Engineer: The target is acyl-CoA thioesterase: MEGHPPGYSGVSDYVYKIFPNDLNSQDTVFGGTILSLLDRIALVVAERHSGKVCVTVSIDAVHFLAPAKKGENLIIKASINNAWNSSMEIGLKVISENGFTKEQKHIVSAYFTFVAVDVEGKPTRVPRVLPESPPEMQRFEEANHRRSHRIRGNKERAELRKTFSKEVP

The starting binder is: MRKVYIEEEYSRDDDGKLILTVYVYVYEDDELKRSLTIIVPDIEKRKDISKLMISERIEWFLNQ

Analyst: Every structure and binding effect here is computed, not measured.

Engineer: Would you expect E7D+E9D+F61Y to help this binder engage the target?

Analyst: No, it should hinder engagement severely, leaving no reliable pose. Binder E7 and E9 form salt bridges with target R157, which shorter aspartates may struggle to reach. Tyrosine adds a hydroxyl where binder F61 meets hydrophobic target I59. Any of these could be responsible.

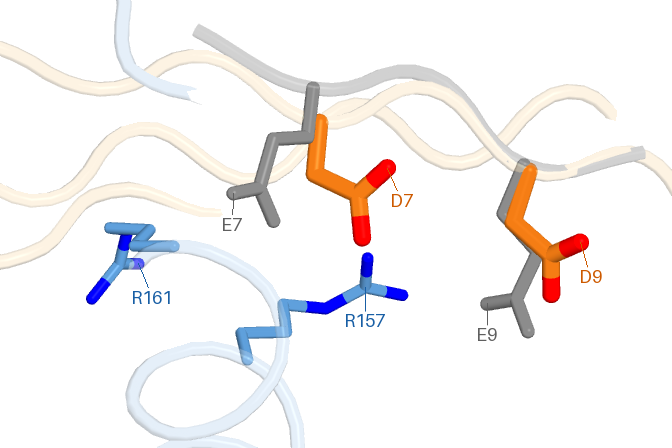
E7D+E9D overlaid on the earlier pose near target R157 and R161, with old side chains gray, new ones orange and target residues blue. Dashes in these pictures mark polar contacts in a single prediction; the text counts only contacts that most of the models share.

Engineer: Does Y25M+L36G+E56A bring about stronger binding than the starting design's?

Analyst: No, predicted binding collapses. Binder Y25 rests against target R157, L36 against target I59, and E56 hydrogen-bonds to target N24 and the G31 backbone. Alanine cannot supply those bonds, and glycine may loosen the binder's third strand.

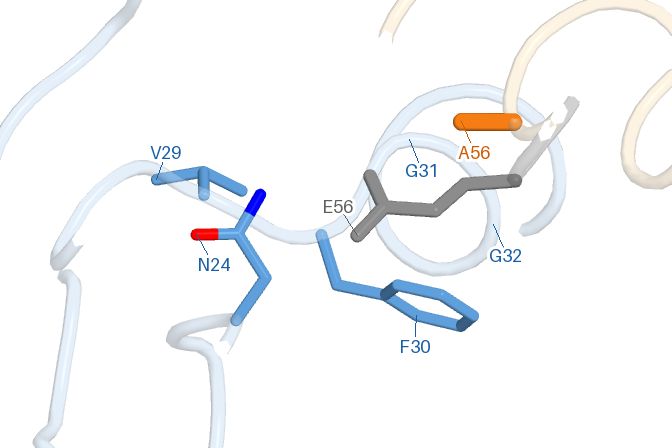
E56A overlaid on the earlier pose near target N24, F30 and G31.

Engineer: Determine whether binding rises after E7Y+I39V.

Analyst: No, predicted binding stays about flat, so the starting design remains the incumbent. Binder Y7 trades the salt bridge for packing against target R157. Binder V39 loses target A61 but keeps H63 and the backbone bonds to V62 and F64, suggesting that strand pairing matters more than the extra carbon.

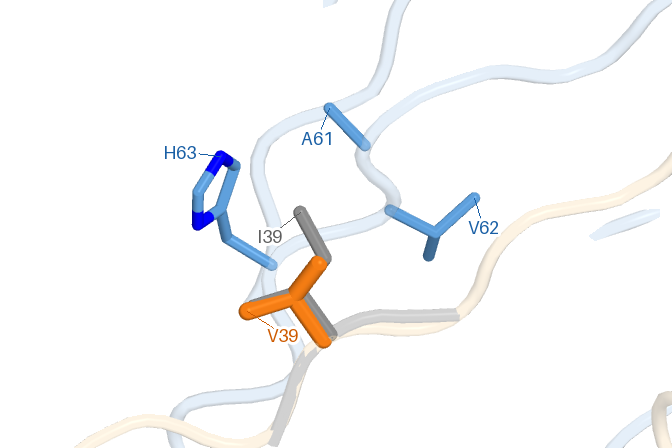
I39V beside target A61, V62 and H63.

Engineer: Does binding survive I49V+F61W intact?

Analyst: No, it is predicted to weaken drastically. Binder I49 only grazes target F64 and P67, so its contacts explain little. Tryptophan may be too bulky where binder F61 meets target I59, but neither change is isolated.

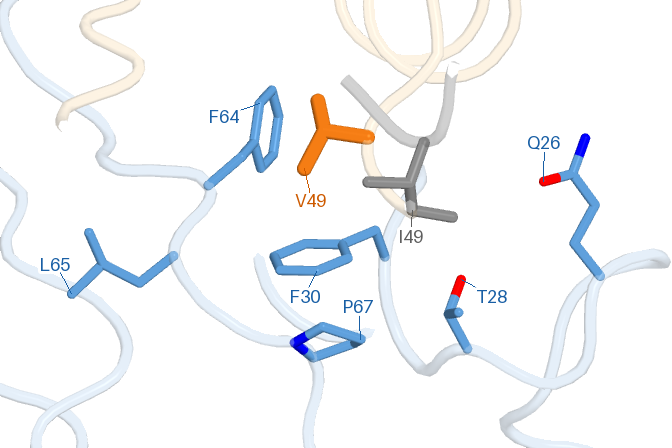
I49V near target F64, L65 and P67.

Engineer: Would you expect E9K+S35H+T37L to help?

Analyst: No, it should hinder greatly, with no credible complex emerging. Lysine puts a positive charge where binder E9 pairs with target R157. Binder S35 and T37 make backbone bonds along target V57, I59 and V62, which larger side chains might disturb.

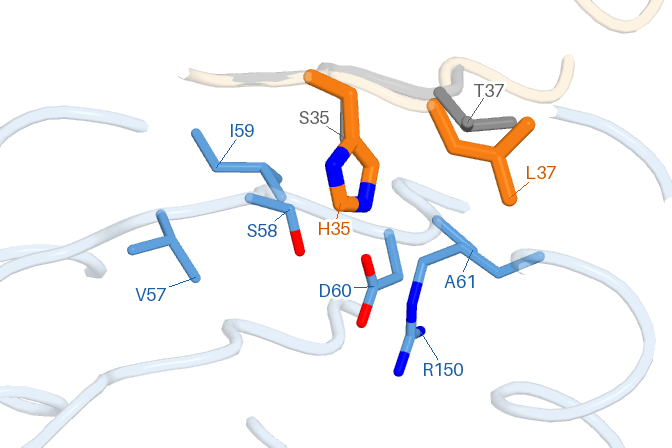
S35H+T37L overlaid on the earlier pose along target V57 to A61.

Engineer: Does M1Q+D14E+R34T bring about stronger binding than the incumbent's?

Analyst: Yes, stronger binding is predicted, making this the incumbent. Binder positions 1 and 14 have no lasting target contact before or after. Binder R34 merely brushes target V57, whereas T34 hydrogen-bonds to its backbone, although binder S35 loses its own bond there. Threonine suits strands and plausibly contributes, though it never appears alone.

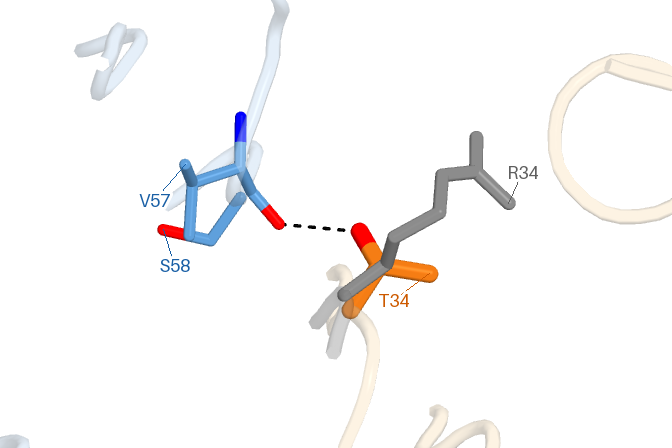
R34T beside target V57 and S58.

Engineer: Determine whether binding rises after E7F+L36W+R57Y.

Analyst: No, it stays roughly level in the prediction, and the incumbent stands. Binder W36 still meets target I59, while Y57 adds target V62 to the old G31, L35 and F64 contacts. Binder W60 gains a hydrogen bond to target S36. However, binder F7 loses target R157, and binder Y25, T34 and S35 lose hydrogen bonds, so the effects may cancel.

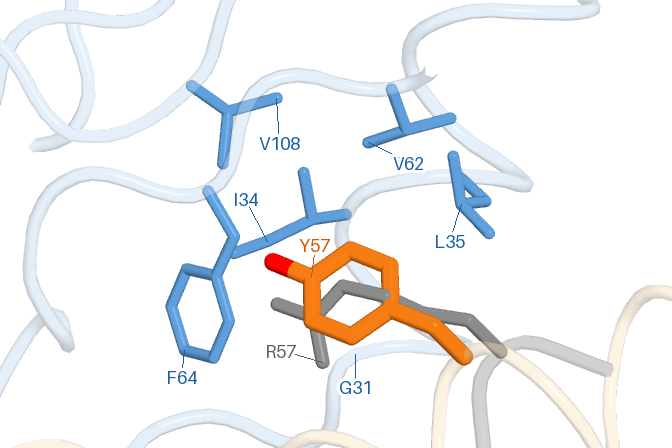
R57Y among target G31, L35, V62 and F64.

Engineer: Does binding survive L32N+I39Y+E56L intact?

Analyst: No, modelled binding falls apart. Binder L32 lies against target N154, and I39 against target A61 and H63, where tyrosine may crowd the paired strands. Leucine also lacks the carboxylate that binder E56 offers target N24.

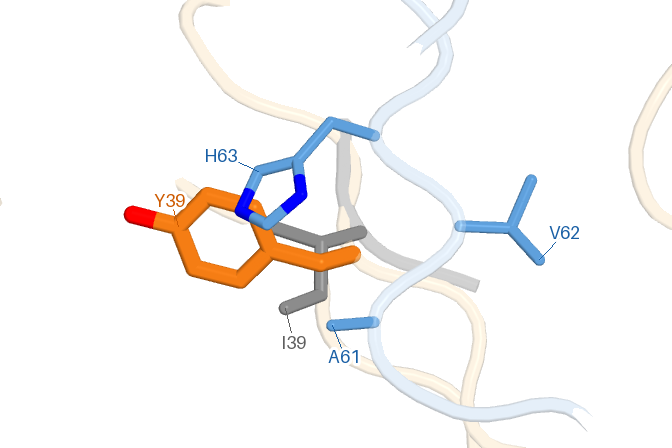
I39Y overlaid on the earlier pose near target A61, V62 and H63.

Engineer: Would you expect I39V+R46I+E56R to help?

Analyst: No, it should hurt badly. Binder V39 is tolerated earlier, so suspicion falls on the others. Isoleucine cannot reproduce binder R46's hydrogen bond to the target L65 backbone, and arginine replaces binder E56's acceptors with donors beside target N24 and G31.

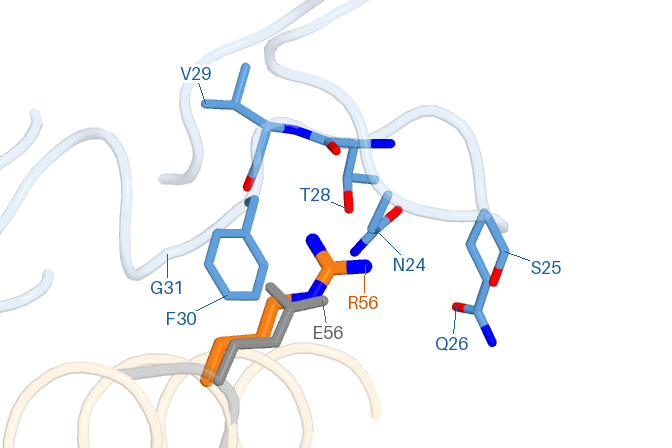
E56R overlaid on the earlier pose near target N24, F30 and G31.

Engineer: Does Y25A+M53D bring about stronger binding than the incumbent's?

Analyst: No, binding is predicted to be far weaker. Alanine gives up binder Y25's hydrogen bond and packing with target R157. Binder M53 nestles against target T28, F64 and P67, a largely nonpolar patch where burying aspartate is probably costly.

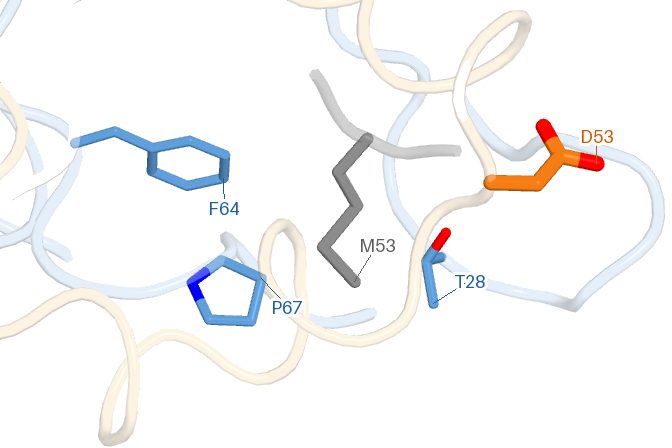
M53D overlaid on the earlier pose near target T28, F64 and P67.

Engineer: Determine whether binding rises after R46K+L52F+F61R.

Analyst: No, computed binding falls steeply. Lysine keeps binder R46's charge but perhaps not its bond to target L65. Phenylalanine enlarges binder L52 beside target Q26, and arginine brings charge to binder F61's nonpolar contact with target I59.

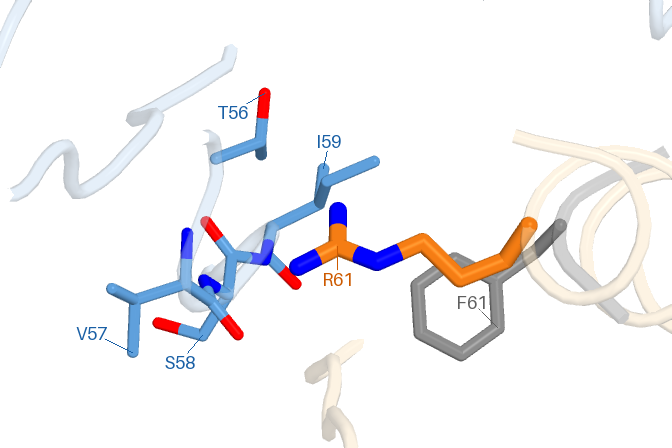
F61R overlaid on the earlier pose near target V57, S58 and I59.

Engineer: Does binding survive V40A+R46V+F61A intact?

Analyst: No, it is predicted to deteriorate sharply. Binder V40 only skims target F64, so the likelier costs are removing the R46 side chain that bonds to target L65 and the F61 ring that covers target I59.

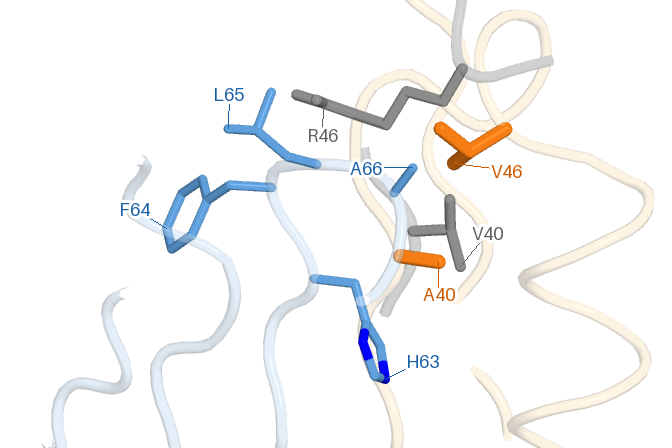
V40A+R46V near target H63, F64 and L65.

Engineer: Would you expect S35D+R46V+E56R to help?

Analyst: No, it should hinder heavily, with no dependable pose. Binder position 35 becomes charged where its backbone pairs with target I59. Binder R46 and E56, which bond to target L65 and N24 respectively, are again replaced together, so their effects remain entangled.

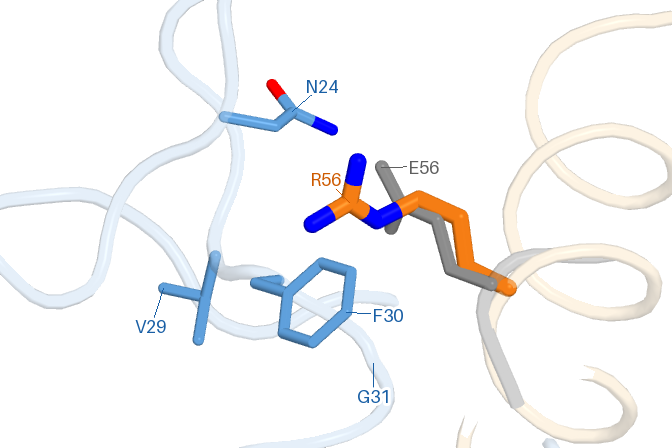
E56R overlaid on the earlier pose beside target N24, V29, F30 and G31.

Engineer: Does E7P+I49V bring about stronger binding than the incumbent's?

Analyst: No, predicted binding is much weaker. Aromatics are tolerated at binder position 7, so proline disrupting the first strand is more plausible than a missing salt bridge to target R157. In this incumbent, binder I49 touches target F64, L65 and A66, so shortening it may also cost.

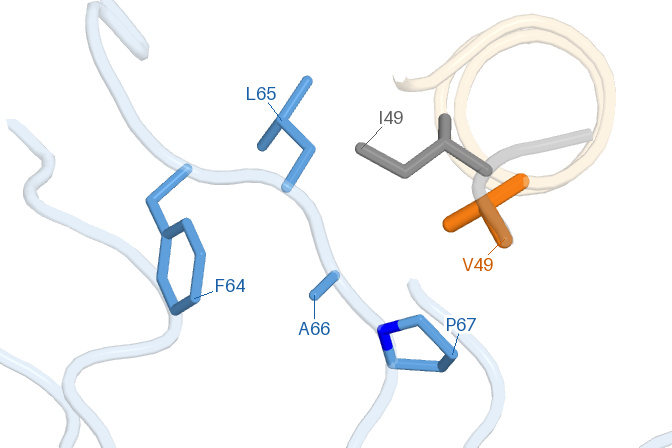
I49V beside target F64, L65, A66 and P67.

Engineer: Determine whether binding rises after Y5F+Y27L.

Analyst: Yes, predicted binding rises, and both changes enter the incumbent. Binder F5 keeps target R161 and adds S165. Binder position 27 shifts from grazing target R161 to grazing A158 and K162. Binder Y23 and D30 gain hydrogen bonds to target R157 and K162 respectively, suggesting the sheet settles better against this part of the target.

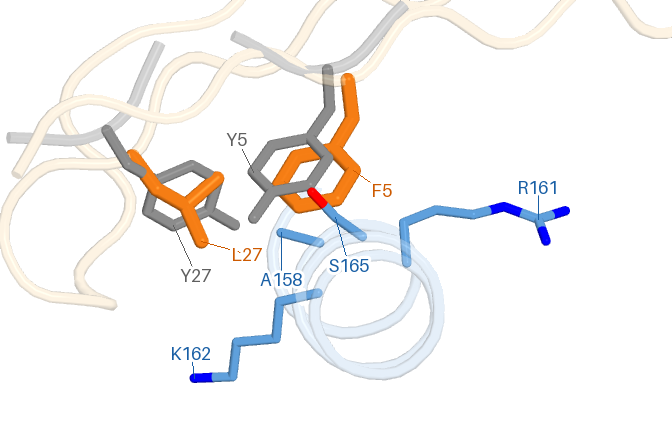
Y5F+Y27L near target A158, R161, K162 and S165.

Engineer: Does binding survive Y25D+S35T+R57M intact?

Analyst: Yes, and it is predicted to improve, giving a new incumbent. Binder position 25 exchanges packing on target N154 and R157 for salt bridges to R157 and R161, while binder E7 loses its bridges to both. Unlike methionine or alanine, aspartate complements those arginines. Binder T35 keeps its backbone bond to target I59 but drops the bond to N154. Binder M57 adds target V62 and removes a charge beside target L35 and F64. The credit cannot be divided.

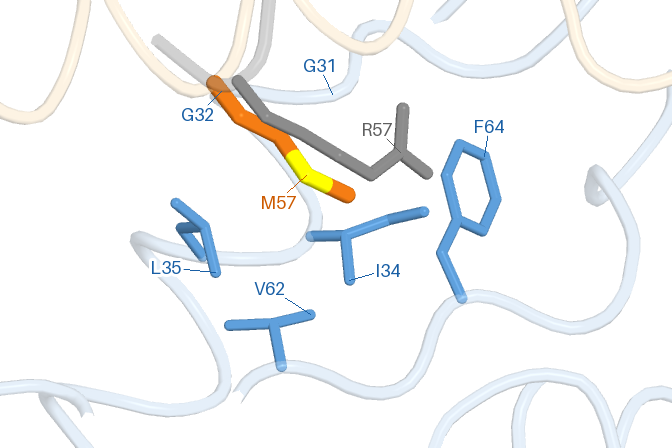
R57M among target G31, L35, V62 and F64.

Engineer: Would you expect I38M+L52T+W60A to help?

Analyst: No, it should hinder engagement, though the binder still docks. Binder M38 settles against target F64 more firmly than isoleucine, but T52 loosens leucine's hold on target N24 and Q26. Binder W60 spans target G32, L35, S36 and D39, whereas alanine reaches only G32, probably the main loss.

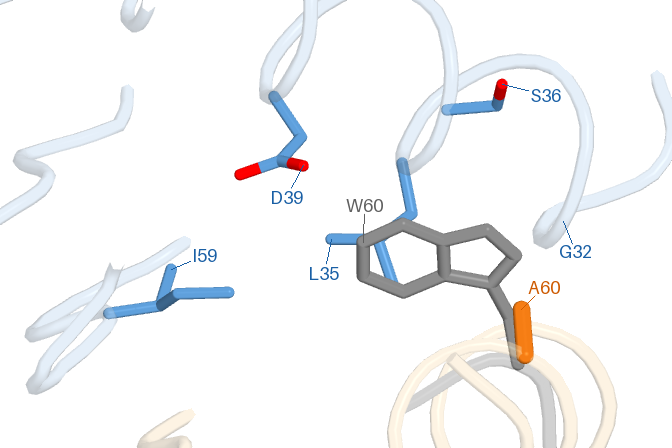
W60A near target G32, L35, S36 and D39.

Engineer: Which design comes out best, and what does this target want?

Analyst: The best carries M1Q+Y5F+D14E+Y25D+Y27L+R34T+S35T+R57M and is predicted to bind far better than the start: QRKVFIEEEYSRDEDGKLILTVYVDVLEDDELKTTLTIIVPDIEKRKDISKLMISEMIEWFLNQ

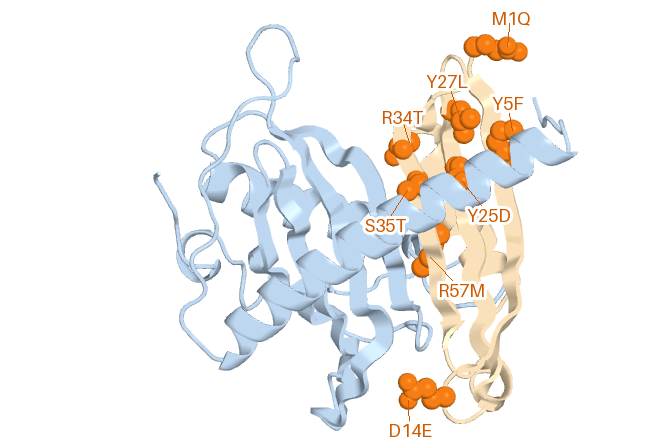
The final complex, with the target pale blue, the binder pale orange and changed side chains as orange spheres.

Analyst: The predictions favor a binder strand paired with target V57 to F64, with threonines at binder positions 34, 35 and 37 and isoleucine or valine at 39. They favor nonpolar binder I49, M53, M57 and F61 over target L35, I59, F64 and P67, with a large W60 across target G32 to D39. The favored polar partners are binder D25 for target R157 and R161, E56 for target N24 and G31, and R46 for the target L65 backbone.

They disfavor charge at binder 53 or 61, proline or glycine in the strands, and shrinking W60. Every design replacing binder R46, I49, E56 or F61 is predicted to fare far worse, although each carries other changes too.